# Side-chain edits in a nanobody against a Hymenobacter SpoIIAA-like protein

The surface that the nanobody covered on the SpoIIAA-like protein from Hymenobacter comprised a short stretch of β-strand, the acidic loop following it, and neighbouring helices and loops. It offered exposed backbone for hydrogen bonding, together with nonpolar side chains interspersed with carboxylates. All structures and changes in binding described here were computed predictions, not experimental observations.

Target sequence: MRISKHVDQRDGSSCELILDETNKWLHAIWLGYIDPQEAYNGASRFLTAMQELHCPYLLNDNSQLQGPWFDSVEWLRTVWGPQAQQLGLRCIAHVVQPQDLSDEATLAPLSFGPELQLQLFDDVVSAQDWLRAQQAAQAPVAAAQPGSATAN

Starting nanobody sequence: QVQLVESGGGLVQPGGSLRLSCVASGFTTSSDSKNYMGWFRQAPGKEREGLSLIDVNDGRPTSYSDSVKGRFTISRDNAKNTVYLQMNSLKPEDTAVYYCVAVVTVSGPITPYWGQGTQVTVSS

Structure prediction before any mutation:
């Protein structure tokens, strides 16, 4: 189910948010040239959608992205991450843009702490497999809660 | 396991130059793995900033951070598992701990490995 889509009128780039009802994760699709302002705007719209969805799983898909996206992780780490976690987000699989190492250069040092896991991937299939593994690990018990390390 | 050793840091005057080196060991890859080396820095009270990465297979660098573009150059010695950062026209705001990074893809996830860091101080 499509939750939102925003198209930049200047160059036709877009950010689309889909609830994948079969796999039970949110899929954020970034297409074309995305600059830092549009990246901040798209990430902010995700938080708005999460106020109603509270989905624990995000597939963030930069596989068709061509621009710089975020130019700094400070806002992601100090503002976006804590808010996303409070709204129920637990796992982010991030598929990096393929044409250069911009995502790796920006995101390699980023951590949201133990409650919200971020993992980078160079392809969608590996990212999906990882999300399925996280779902299987969390679904049998609430062991992913803080202080429950003995459960898994 | 992957180990990275930086060298070449120190004290330099504004407008000066330094060349950092990073030697990798334990860096085991297949030809199908995507592996990168490169440089980050962290100034006091700031987040780590990515400067540039270089693909270890073809030696092509990423775009540089805007703060260093035109002044810094990343390069790699293909034979020695060594990456370099040539820093020219240094400014006081370039004062930071400079970290070598190796980014390794191992069966899906991308994993960064960090060196210990080398201090660069640009002081008038």
């Amino acid at each position: 189910m499509r939750i939102s889509k925003h198209v930049d009128q200047r160059d036709g780039s877009s950010c689309e948010l889909i609830l994948d009802e079969t796999n039970k994760w949110l899929h954020a699709i970034w297409l074309g040239y995305i600059d830092p302002q549009e990246a901040y705007n798209g990430a902010s719209r995700f938080l708005t959608a999460m106020q109603e969805l509270h989905c624990p799983y995000l597939l963030n898909d930069n596989s068709q992205l061509q621009g710089p996206w975020f130019d700094s992780v400070e806002w992601l780490r100090t503002v976006w991450g804590p808010q996303a976690q409070q709204l129920g987000l637990r796992c982010i699989a991030h598929v990096v843009q393929p044409q250069d190492l911009s995502d790796e250069a920006t995101l390699a040092p980023l951590s949201f702490g133990p409650e919200l896991q971020l993992q980078l991937f160079d392809d969608v299939v590996s990212a999906q497999d990882w999300l399925r593994a996280q779902q299987a690990a969390q679904a049998p018990v609430a062991a992913a809660q803080p202080g429950s390390a003995t459960a898994n | 396991q992957v180990q990275l050793v930086e060298s070449g840091g120190g004290l330099v005057q504004p407008g000066g130059s330094l060349r950092l080196s990073c030697v990798a060991s334990g860096f085991t890859t297949s030809s199908d793995s995507k592996n990168y080396m490169g440089w980050f820095r962290q100034a006091p009270g700031k987040e780590r900033e990515g400067l540039s990465l270089i693909d270890v297979n073809d030696g092509r660098p990423t775009s540089y951070s805007d703060s260093v573009k035109g002044r810094f150059t990343i390069s790699r010695d293909n034979a020695k598992n060594t990456v370099y950062l040539q820093m020219n026209s240094l400014k006081p705001e370039d004062t930071a701990v400079y970290y070598c990074v190796a980014v390794v893809t191992v069966s899906g996830p991308i994993t960064p490995y960090w060196g210990q860091g080398t201090q660069v101080t640009v002081s008038s």

Residues were numbered sequentially along each chain, not by an antibody scheme. In the starting model, the binder's third complementarity-determining region (CDR3) lay against the target strand from Gln119 to Phe121. CDR1 and CDR2 met target Leu101, while framework residues reached target Glu74, Arg77, Ala105, Ala108 and Pro109. Each mutant was made from the best design so far and compared with it.

## I110F

The I110F mutant, altered in CDR3, was predicted to bind far more weakly than the starting design. Binder Ile110 had rested against target Val96, Leu120, Phe121 and Asp122, with its backbone hydrogen-bonded to Gln119 and to the backbone of Leu120. With phenylalanine, the binder could not be placed reliably. The edit preserved hydrophobicity, so the size and flat shape of the ring were the likelier problem.

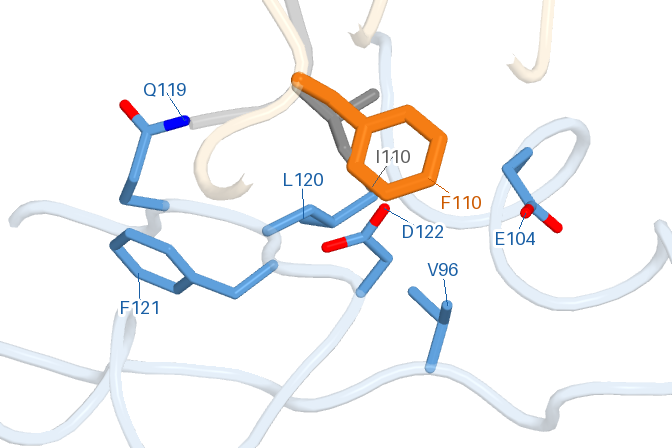
The I110F site with target Val96, Glu104 and Gln119 to Asp122, showing the old side chain in gray, the new one in orange and target residues in blue. Dashes in these pictures mark polar contacts in a single prediction; the text follows the consensus of the predictions, so the two can differ.

## G108R

G108R, also in CDR3, was predicted to be strongly deleterious. Binder Gly108 had only grazed target Leu120, Phe121, Asp122 and Ser126, and the mutant gave no dependable binding arrangement. Although arginine could in principle pair with the acidic loop, there may have been no room for it so close to the target.

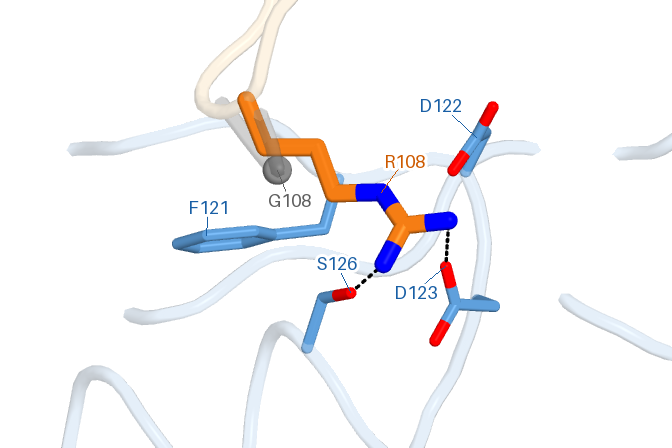
The G108R edit beside target Phe121, Asp122, Asp123 and Ser126.

## Y36F

Predicted binding was essentially unchanged by Y36F in CDR1. Both tyrosine and phenylalanine lay against target Leu101, which suggested that the ring supplied this nonpolar contact and the hydroxyl added little. The edit was not retained.

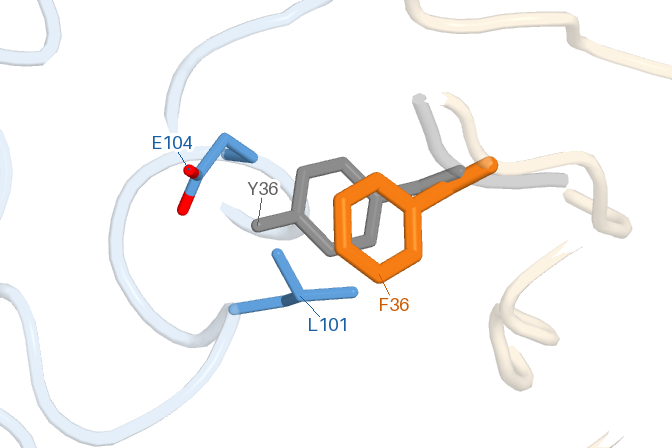
The Y36F edit with target Leu101 and Glu104.

## G108M

The G108M mutant was a much poorer predicted binder. Glycine's light contact with the target strand and Ser126 gave way to a complex too uncertain to interpret. Since methionine is flexible and uncharged, charge alone seemed unlikely to explain the earlier arginine result.

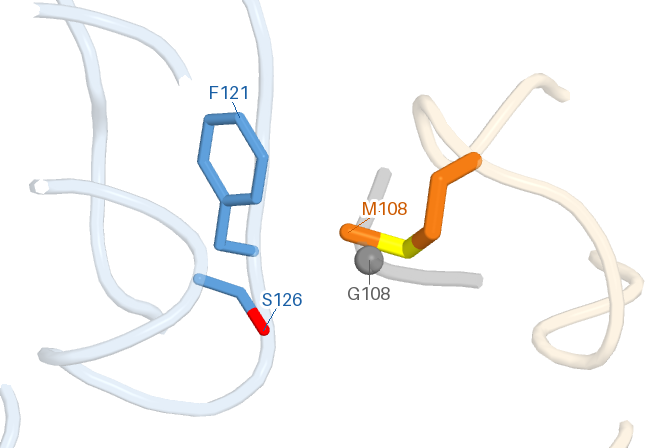
The G108M mutant laid onto the earlier design's pose, with target Phe121 and Ser126.

## G108F

With G108F, the modelled interface deteriorated sharply. An aromatic ring might have stacked against target Phe121, which glycine had merely brushed, but no trustworthy pose emerged. Crowding between CDR3 and the target was again a plausible cause.

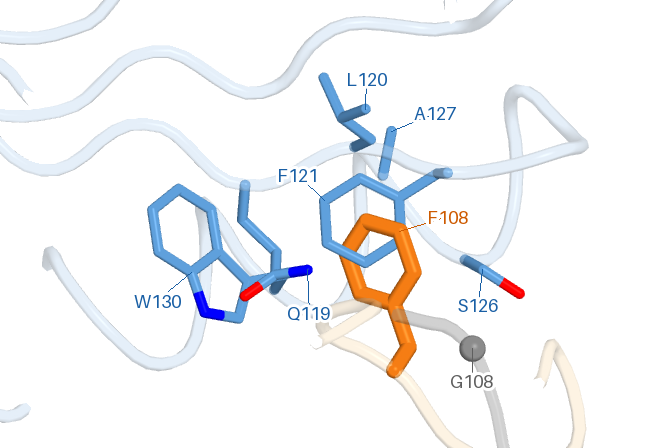
The G108F mutant superimposed on the earlier design's pose, with target Gln119 to Phe121, Ser126, Ala127 and Trp130.

## D58T

The CDR2 edit D58T was predicted to be neutral. Neither aspartate nor threonine made a persistent contact with the target, so removing the charge probably mattered little. Elsewhere, binder Glu47 gained a hydrogen bond to the backbone of target Val73, without evident benefit. The starting design remained the best design so far.

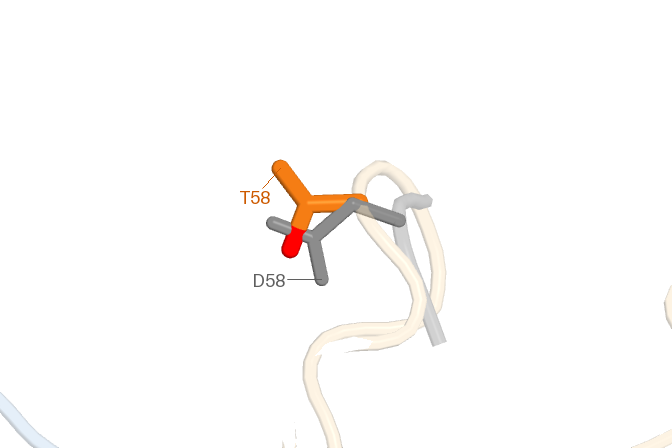
The D58T edit, with no target residue near enough to be drawn.

## I110Y

The I110Y mutant was predicted to bind far worse. Whereas isoleucine had fitted against target Val96 and the strand, tyrosine left the binder without a well-defined position. Its resemblance to the phenylalanine result pointed to the shared aromatic ring more than to the hydroxyl.

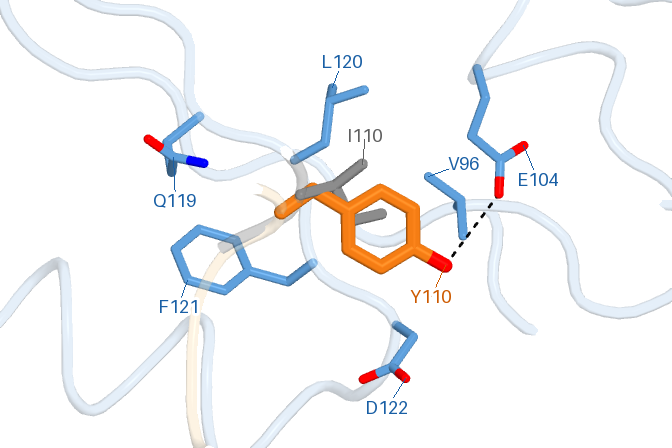
The I110Y edit among target Val96, Glu104 and Gln119 to Asp122.

## G108T

G108T produced a far poorer predicted binder. The glancing contacts of glycine near target Phe121 and Asp122 were again replaced by an unreliable complex, although threonine is fairly small. Four chemically different replacements had now behaved alike, suggesting that this position needed either the close approach or the unusual backbone angles that glycine permits.

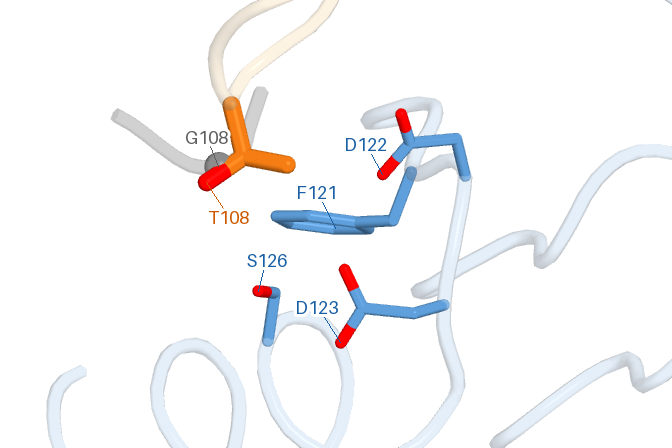
The G108T edit near target Phe121, Asp122, Asp123 and Ser126.

## P112V

The modelled interface improved with P112V, near the end of CDR3. Binder Pro112 had scarcely reached target Ala108, whereas valine settled against this helical residue. Binder Val103 also gained a contact with target Glu104. A branched nonpolar side chain suits the methyl group of alanine, and removing the proline ring may also have let the loop adjust. This mutant became the best design so far.

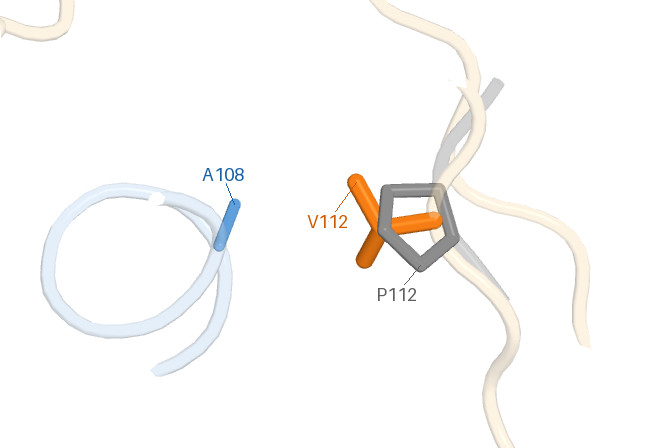
The P112V edit next to target Ala108.

## S107N

Added to the P112V design, S107N made no appreciable difference to predicted binding. Binder Ser107 in CDR3 had been in marginal contact with target Ser126, and asparagine found no stable partner. Exchanging these small polar residues apparently cost little, and serine was kept.

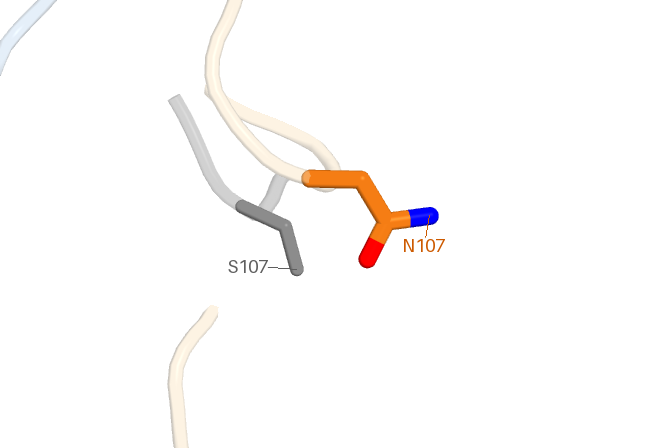
The S107N edit, with no target residue within drawing distance.

## P109A

The P109A mutant was predicted to bind more tightly than the P112V design. Binder residue 109 lay against target Phe121 as either proline or alanine, so this contact did not explain the gain. Its CDR3 neighbour Ile110, however, acquired a contact with target Glu104. A less constrained backbone may have seated the loop better along the strand. P109A was carried forward with P112V.

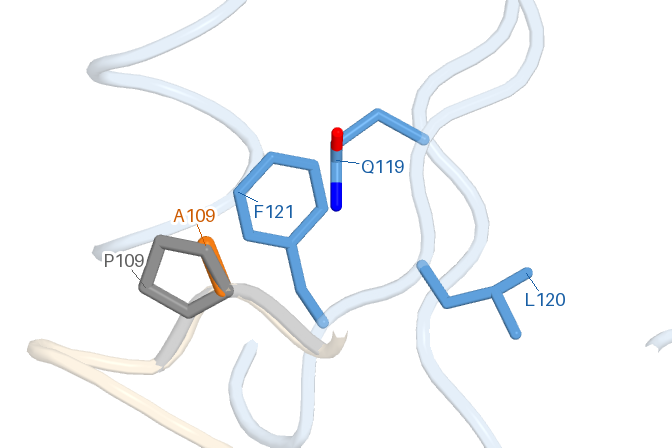
The P109A edit alongside target Gln119, Leu120 and Phe121.

## I110V

In the P109A/P112V background, I110V was predicted to be deleterious. Valine preserved both backbone hydrogen bonds and the packing against target Leu120, Phe121 and Asp122, but lost isoleucine's contacts with Val96 and Glu104. With one carbon fewer, it seemed too short to fill the site, and isoleucine was retained.

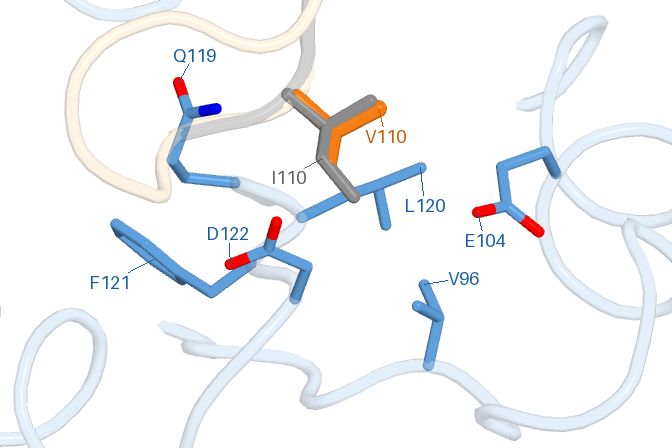
The I110V edit with target Val96, Glu104 and Gln119 to Asp122.

## K34R

The CDR1 mutant K34R was predicted to bind about as well as the best design so far. Lysine had lightly touched target Asp122, whereas arginine formed a salt bridge with target Glu104. The cost of desolvating and ordering the charged groups may have offset their attraction. The edit was not carried forward.

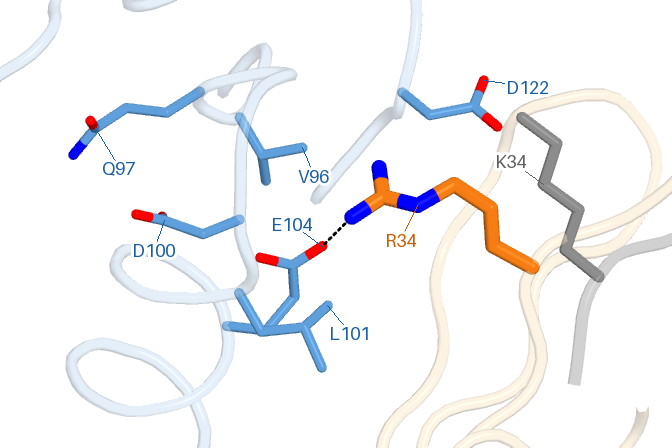
The K34R edit with target Val96, Gln97, Asp100, Leu101, Glu104 and Asp122.

## T105I

T105I, in CDR3, gave a better predicted binder. Threonine had only skimmed target Asp122, while the larger isoleucine packed against it, presumably along the carbon portion of that residue.

The framework contacts also changed. Binder Phe40 gained target Leu101 and Glu104 while losing Ala108, and binder Arg48 gained target Ala105. Binder Tyr36 left target Leu101, and binder Glu47 no longer lay near the similarly charged target Glu74. The benefit could therefore have come from local packing, a shift that eased repulsion, or both. T105I/P109A/P112V became the best design so far.

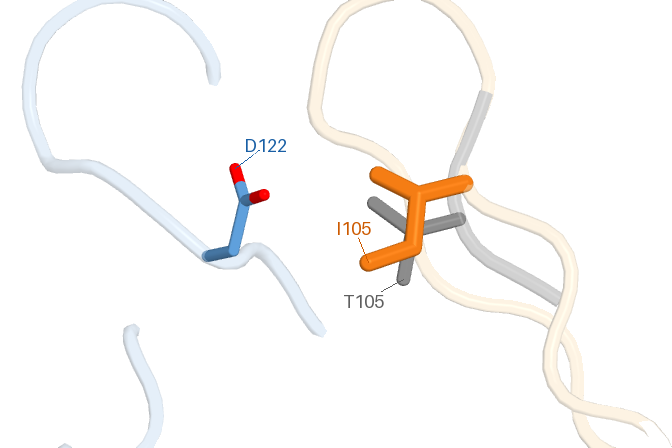
The T105I edit beside target Asp122.

## A109P

The A109P mutant, which restored the original proline, was predicted to bind much more weakly. Binder Ala109 had by now contacted both Gln119 and Phe121 of the target, and proline kept only Phe121. Binder Phe40 and Arg48 lost their newly gained contacts. Binder Glu47 returned to target Glu74, gaining packing and a hydrogen bond to its backbone but bringing two negative charges together. A rigid residue in CDR3 thus appeared to affect how the whole binder sat, and alanine was kept.

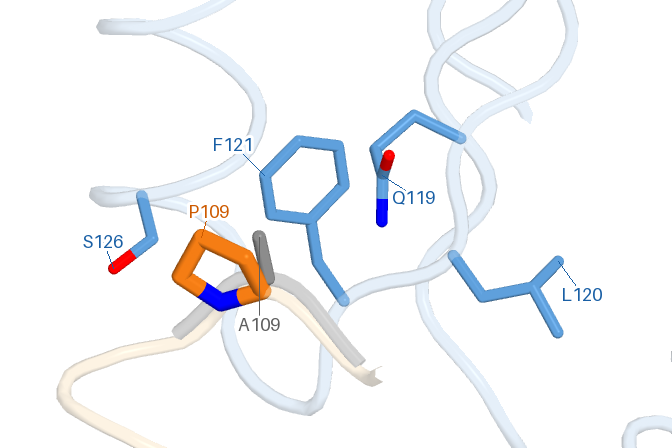
The A109P edit with target Gln119, Leu120, Phe121 and Ser126.

## I110W

The modelled interface deteriorated greatly with I110W. Tryptophan retained isoleucine's packing partners and both backbone hydrogen bonds, and additionally reached target Glu104, so the contacts alone did not account for the outcome. Taken with the phenylalanine and tyrosine mutants, it suggested that a bulky ring could be accommodated only with strain. The edit was discarded.

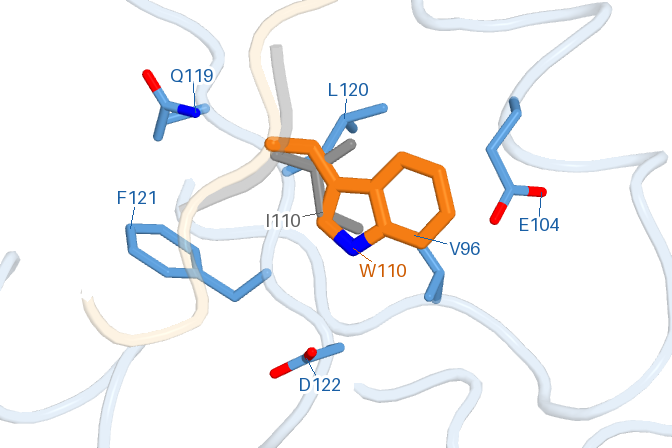
The I110W edit among target Val96, Glu104 and Gln119 to Asp122.

## T105I/P109A/P112V

The best design overall carried T105I/P109A/P112V, all in CDR3, and was predicted to bind far better than the starting nanobody.

Final nanobody sequence: QVQLVESGGGLVQPGGSLRLSCVASGFTTSSDSKNYMGWFRQAPGKEREGLSLIDVNDGRPTSYSDSVKGRFTISRDNAKNTVYLQMNSLKPEDTAVYYCVAVVIVSGAITVYWGQGTQVTVSS

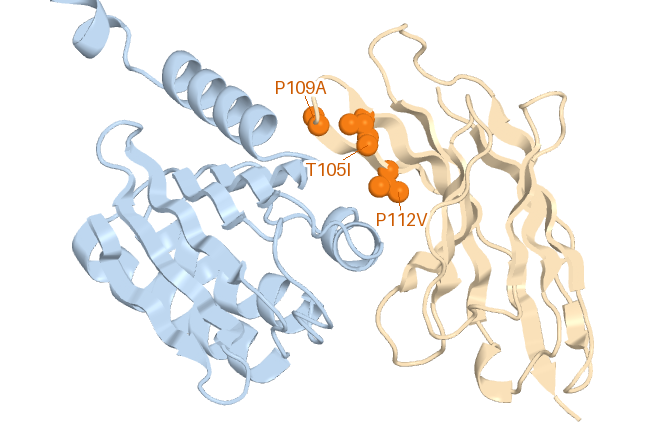
The whole final complex, with the target in pale blue, the binder in pale orange and the side chains changed by T105I/P109A/P112V as orange spheres.

The final interface was modelled with confidence and centred on CDR3. Binder Gly108 and Ile110 formed backbone-to-backbone hydrogen bonds with target Asp122 and Leu120, respectively, while the backbones of binder Ser107 and Ile110 bonded to target Ser126 and Gln119. Binder Lys34 made a salt bridge with target Asp122. Alongside, binder Phe40, Arg48, Leu53 and Trp114 covered the target patch of Leu101, Glu104, Ala105 and Pro109, and binder Glu47 met target Val73. These five binder positions were never edited, so their preferences remained unknown.

Against this target, the predictions favoured a CDR3 that lay close along the strand, with glycine at binder position 108, alanine at 109 and isoleucine at 110. They also favoured branched nonpolar residues on either side, namely isoleucine at 105 against target Asp122 and valine at 112 against target Ala108. They were indifferent to the edits tried at binder positions 34, 36, 58 and 107, even when a salt bridge was added. The features to avoid, according to the predictions, were a side chain of threonine's size or larger at 108, proline at 109 or 112, and either an aromatic ring or the shorter valine at 110.